# Changing a minibinder against a DUF302 domain-containing protein

The target was a DUF302 domain-containing protein.

Target sequence: MSLTIATTLHTDFEDAVQRTRDALAEVGFGVLTEIDMTATLKKKLDADIEDYLILGACNPGFAHRALQVERQVGALLPCNVTVRRNPENAEEIFVEAVDPRTLMAAAGNEELTAAAEEVSDLLAKAVNSLN

Starting binder sequence: SDREFAEALPPEEAAAFKAIMVLEYRKLQSMAENGGGLERDIAEDAMRKARENFGGYFDENIRPALAAQ

All structures and binding effects described here were predicted by computer rather than measured in a laboratory.

1. E13V+K27M greatly reduced predicted binding compared with the starting design, which remained the reference, the best design so far. The binder's Glu13 had rested against target Pro60 and Gly61, while its Lys27 had only grazed target Gly74, Ala75 and Leu77. The mutant could not be placed reliably on the target, and neither change could be blamed individually.

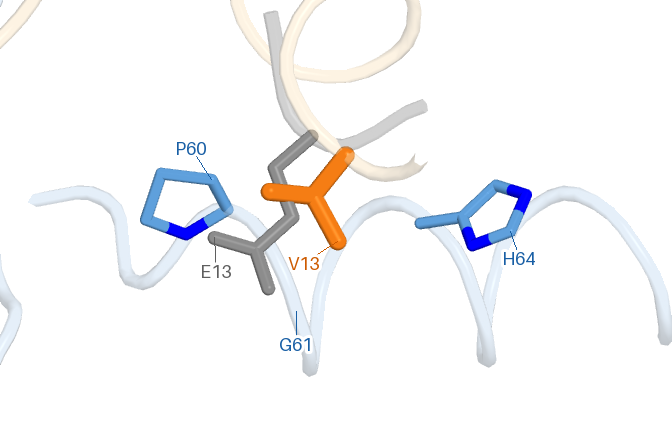
E13V near target Pro60, Gly61 and His64, with the old side chain in gray, the new one in orange and target residues in blue. The close-ups each come from a single predicted structure, whose polar contacts are dashed; the text follows the consensus of the predictions, so the two can differ.

2. A19F+D41E was expected to enhance affinity. Binder Ala19 had made no consistent contact, whereas Phe19 reached target Leu67. Binder Asp41 had formed a salt bridge with target Lys44; the longer Glu41 paired with Lys43 instead and also lay against Thr40 and Lys44. The added hydrophobic contact, the acid's longer reach or both may have helped. This mutant became the reference.

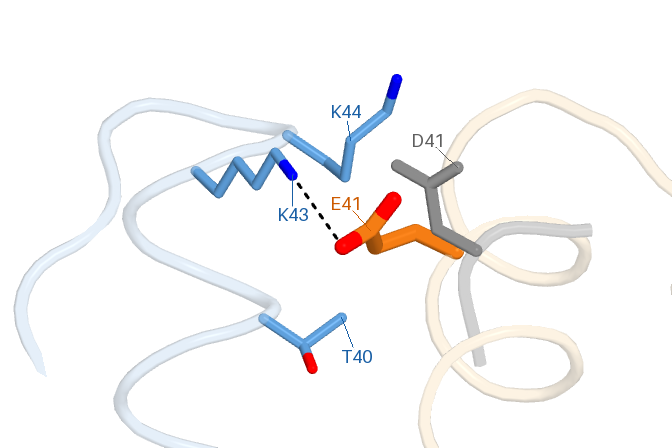
D41E beside target Thr40, Lys43 and Lys44.

3. With E41Y+F54V, predicted binding was reduced. Binder Tyr41 still met target Thr40, Lys43 and Lys44 but, being uncharged, could not keep the salt bridge. The smaller Val54 lost the contacts Phe54 had made with target Val31 and Leu32, and binder Leu38 parted from target Leu41. Lost charge pairing and lost hydrophobic contact were both plausible causes, and neither change was kept.

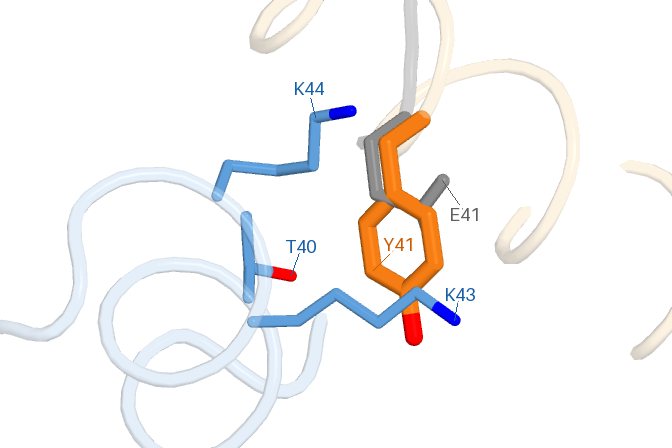
E41Y beside target Thr40, Lys43 and Lys44.

4. A16G+L23M was expected to hurt binding and was discarded. Binder Ala16 had fitted against target Ala63 and His64, but Gly16 only brushed His64. Binder residue 23 touched target Gly74 as either leucine or methionine. Glycine removes a methyl group and tends to destabilize helices, making it the likelier cause, although it was not tested alone.

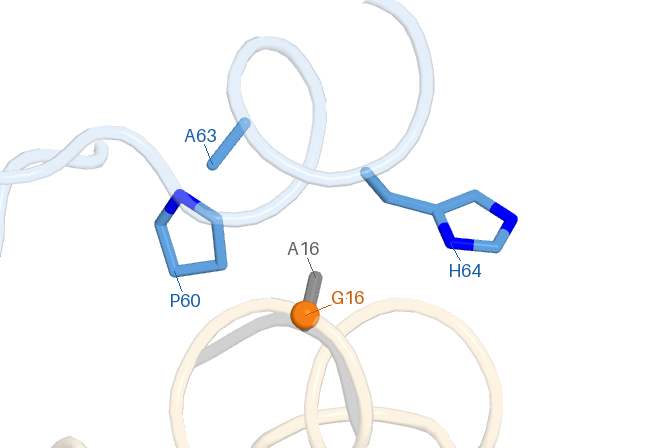
A16G with target Pro60, Ala63 and His64.

5. F5V+I20A sharply reduced predicted binding, so the reference stood. The binder's Phe5 had covered target Gly28, Phe29, Gly30 and Pro60, and its Ile20 had nestled among target Leu32, Cys58, Leu67, Leu77 and Pro78. No dependable bound arrangement emerged for the mutant. Shrinking both side chains probably removed too much of the nonpolar surface buried between the proteins.

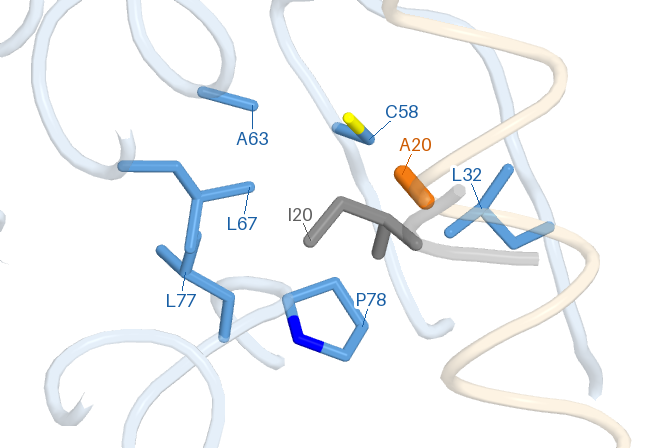
I20A among target Leu32, Cys58, Ala63, Leu67, Leu77 and Pro78.

6. E13V on its own was expected to reduce affinity and was not retained. Like the glutamate, binder Val13 contacted target Pro60 and Gly61, but binder Phe17 lost touch with target Gly30. Valine branches close to the backbone and suits helices poorly, so it may have disturbed this part of the binder's second helix.

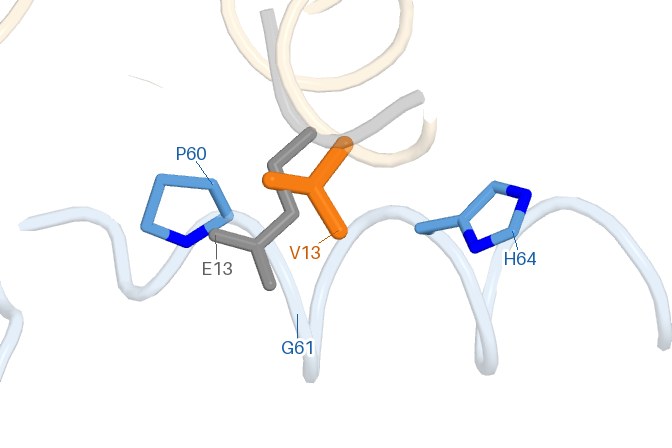
E13V near target Pro60, Gly61 and His64.

7. For F5S+E41Q, predicted binding was greatly reduced, and both changes were dropped. The mutant's position on the target was too uncertain to read contacts from. A small polar serine presumably could not replace the binder's Phe5 ring over target Gly28 to Gly30 and Pro60, and neutral glutamine could not reproduce Glu41's salt bridge to target Lys43. Their separate costs were unknown.

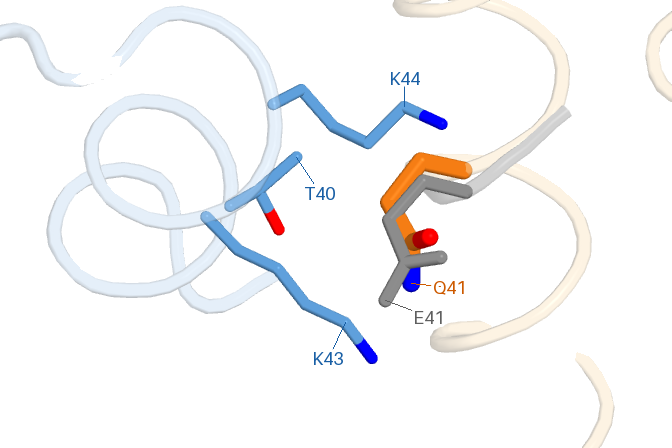
E41Q beside target Thr40, Lys43 and Lys44.

8. I20S+E24A reduced predicted binding. Binder Ser20 only skimmed the hydrophobic patch that isoleucine had occupied, and Ala24 kept just a trace of Glu24's contact with target Pro78. Elsewhere, binder Phe5 reached target Ala25, and binder Lys27 gained hydrogen bonds to the backbone of target Gly74 and Leu77. These gains apparently did not offset the losses, and the reference stayed in place.

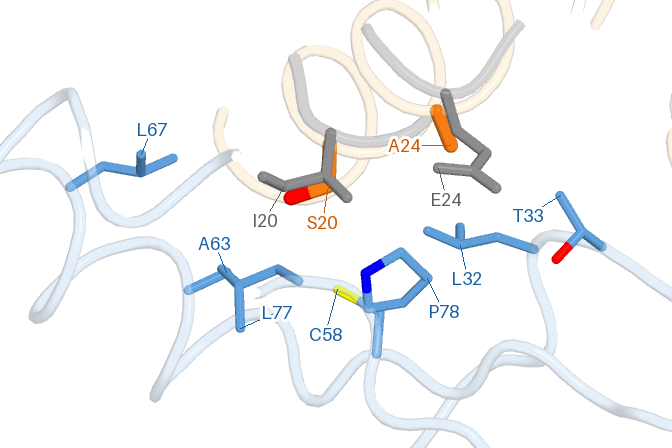
I20S+E24A with target residues including Leu32, Thr33, Cys58, Leu67 and Pro78.

9. E13Q+A16L was expected to hurt binding severely and was set aside. Binder Glu13 and Ala16 had sat against the target's Pro60, Gly61, Ala63 and His64, but the mutant gave no trustworthy model of the complex. Leucine may have been too bulky for the space that held alanine, though losing the charge at position 13 could also have mattered.

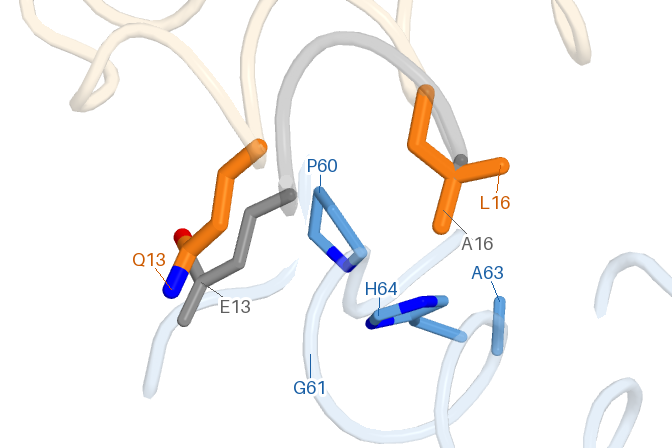
E13Q+A16L with target Pro60, Gly61, Ala63 and His64.

10. I20F+A46V brought a large reduction in predicted binding. Binder Phe20 kept target Leu67 and Leu77 but exchanged Leu32, Cys58 and Pro78 for Ala63 and Gly74. Binder Val46 met target Thr33 and Ile35, where alanine had made little contact, and binder Tyr25 gained contacts with target Leu32 and Thr33. However, the binder's Ala16 lost target Ala63 and its Glu41 lost target Thr40. The added bulk may have shifted how the binder sat, and neither change was carried forward.

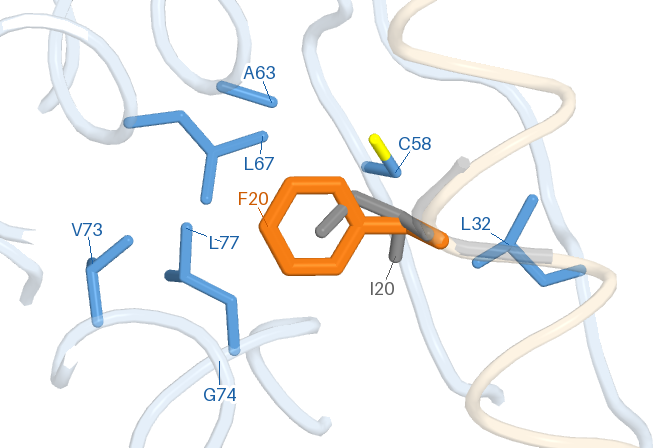
I20F with target residues including Leu32, Cys58, Ala63, Leu67, Gly74 and Leu77.

11. F17Y improved predicted binding. Binder Tyr17 lay against target Gly30, Leu32, Cys58 and Pro60 just as phenylalanine had, while binder Phe54 lost its contact with target Val31. The benefit belonged to this single change, but the added hydroxyl showed no hydrogen bond to the target, and the contacts did not explain the gain. The mutant became the reference.

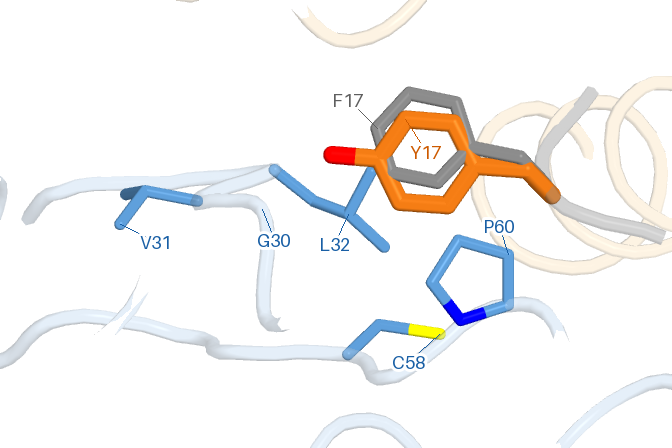
F17Y against target Gly30, Val31, Leu32, Cys58 and Pro60.

12. K27R+L28F was expected to help binding, and both changes entered the reference. The old side chains had scarcely reached the target. Binder Arg27 now formed hydrogen bonds to the backbone of target Gly74 and Leu77, and binder Phe28 settled against target Thr33 and Ile35. Binder Glu24 also gained a hydrogen bond to Thr33, although binder Ile42 lost target Thr40. Arginine's broad tip can bridge backbone carbonyls, and phenylalanine offers more surface than leucine, so either could have contributed.

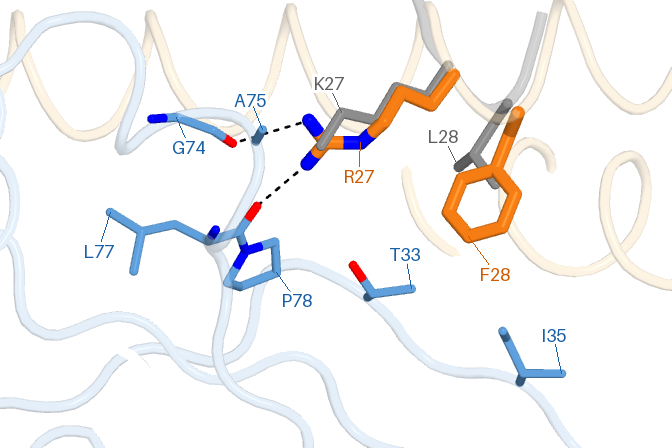
K27R+L28F with target Thr33, Ile35, Gly74, Ala75, Leu77 and Pro78.

13. S30D left predicted binding essentially unchanged and was not adopted. Neither serine nor aspartate at this binder position made lasting contact with the target, which probably explains why the added charge mattered little.

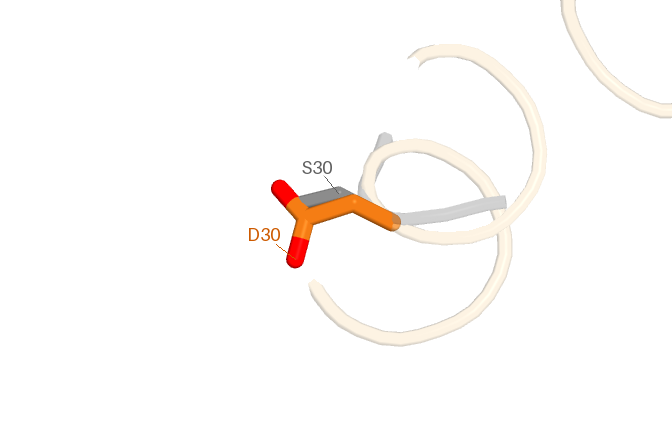
S30D, with no target residue near enough to be drawn.

14. D2N+L38A was expected to reduce affinity. Binder Asn2 traded the aspartate's salt bridge with target Arg21 for a hydrogen bond to the backbone of target Val31. Binder Ala38 touched target Leu45, whereas leucine had met Leu41 and Lys44. The binder's Ile20, Glu24 and Ile42 gained contacts, but its Asn53 lost a hydrogen bond to target Glu34. The new interactions seemed to be worth less than the old, and the reference was retained.

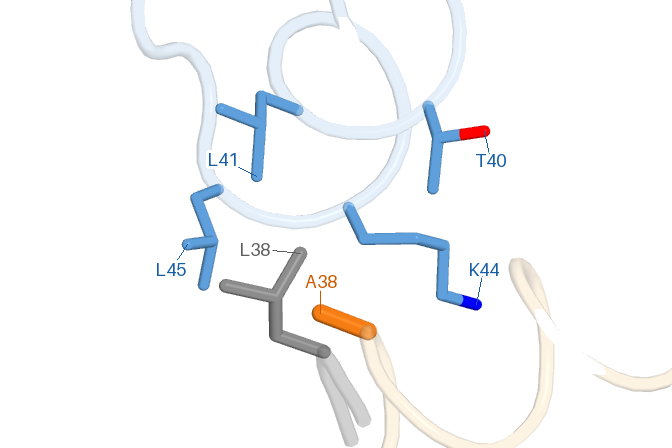
L38A near target Thr40, Leu41, Lys44 and Leu45.

15. After M21L+A50V, predicted binding was about the same, so the reference held. Binder Leu21 preserved methionine's contact with target Leu32, and binder residue 50 remained at the fringe of the interface. A salt bridge appeared between binder Lys49 and target Glu34, while binder Glu24 lost its hydrogen bond to target Thr33 and binder Ile42 left target Met37. These shifts may have cancelled out.

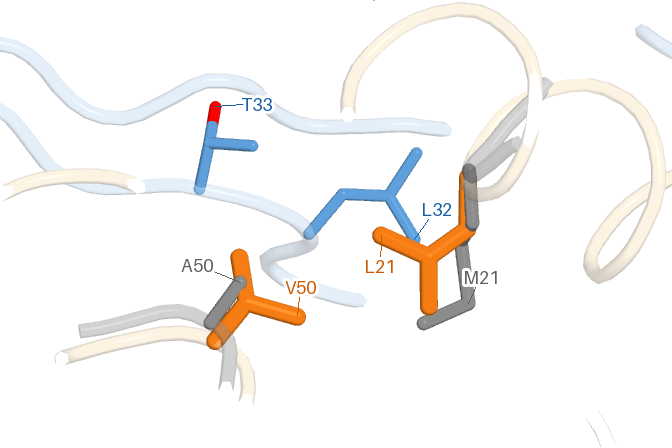
M21L+A50V beside target Leu32 and Thr33.

16. E33R+Y57W had no clear effect on predicted binding and was not kept. Neither binder position engaged the target steadily before or after, although binder Ile20 picked up target Pro78. The charge reversal and larger ring were probably tolerated because they lay outside the interface.

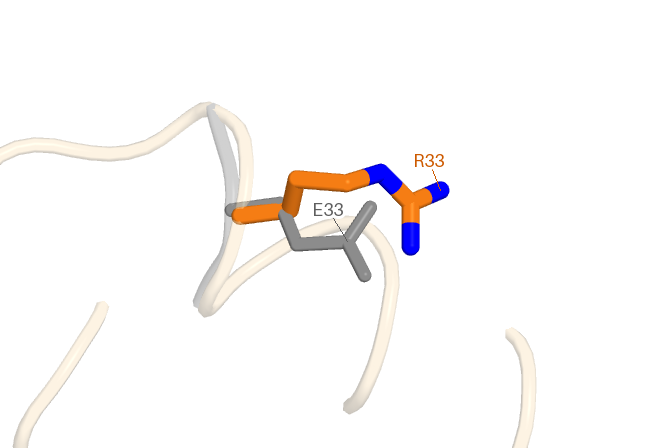
E33R, with no target residue within drawing distance.

17. L9M+E41D was expected to reduce affinity substantially, and the reference remained. Binder Met9 touched target Pro60 as leucine had, but Asp41 lost the salt bridge to target Lys43 and made only glancing contact with Thr40, Lys43 and Lys44. Binder Glu24 lay against target Thr33 without its hydrogen bond, while binder Ile20 and Ile42 gained contacts. The shorter acid was a plausible cause, though it had paired with target Lys44 in the starting design and methionine's role was not isolated.

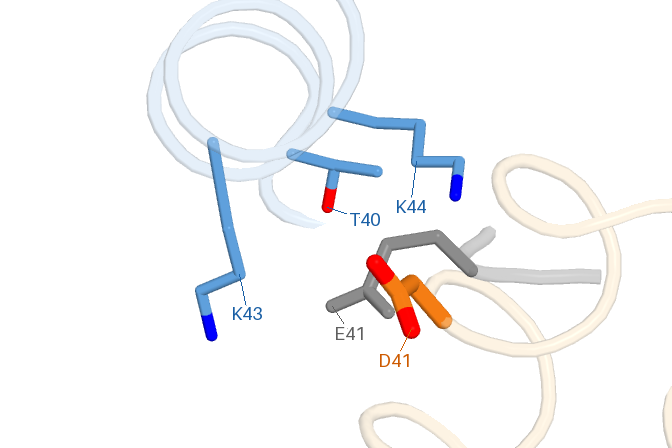
E41D beside target Thr40, Lys43 and Lys44.

The best design overall was mutant 12, carrying F17Y+A19F+K27R+L28F+D41E. Its predicted binding was greatly improved over the start, and its interface was modelled with confidence.

Final binder sequence: SDREFAEALPPEEAAAYKFIMVLEYRRFQSMAENGGGLEREIAEDAMRKARENFGGYFDENIRPALAAQ

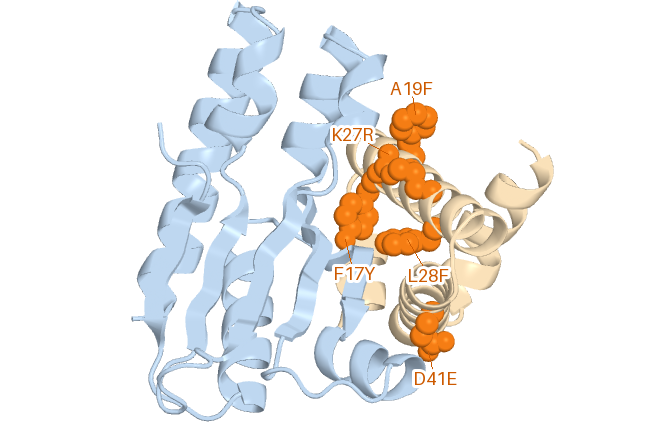
The final complex, with the target in pale blue, the binder in pale orange and side chains that differ from the start as orange spheres.

The predictions favored a binder that covered the target's nonpolar surface around Leu32, Pro60, Leu67 and Leu77 with closely fitting side chains: phenylalanine at binder position 5, a small alanine at 16, tyrosine at 17 and isoleucine at 20. Aromatic rings at 19 and 28 extended that coverage over target Leu67 and Ile35, supported by the binder's hydrophobic Leu38 and Phe54.

Around this core, they favored arginine at binder position 27 to bond with the target backbone, glutamate at 41 to reach target Lys43, aspartate at 2 facing target Arg21, and glutamates at 13 and 24. Only tyrosine over phenylalanine at 17 and glutamate over valine at 13 were isolated; the other preferences were inferred from paired changes.

The predictions argued against shrinking binder residues 5, 38 or 54, making 16 or 20 smaller or bulkier, placing valine at 13, and shortening or neutralizing the acid at 41. Changes outside the interface, at 30, 33 and 57, offered no expected benefit.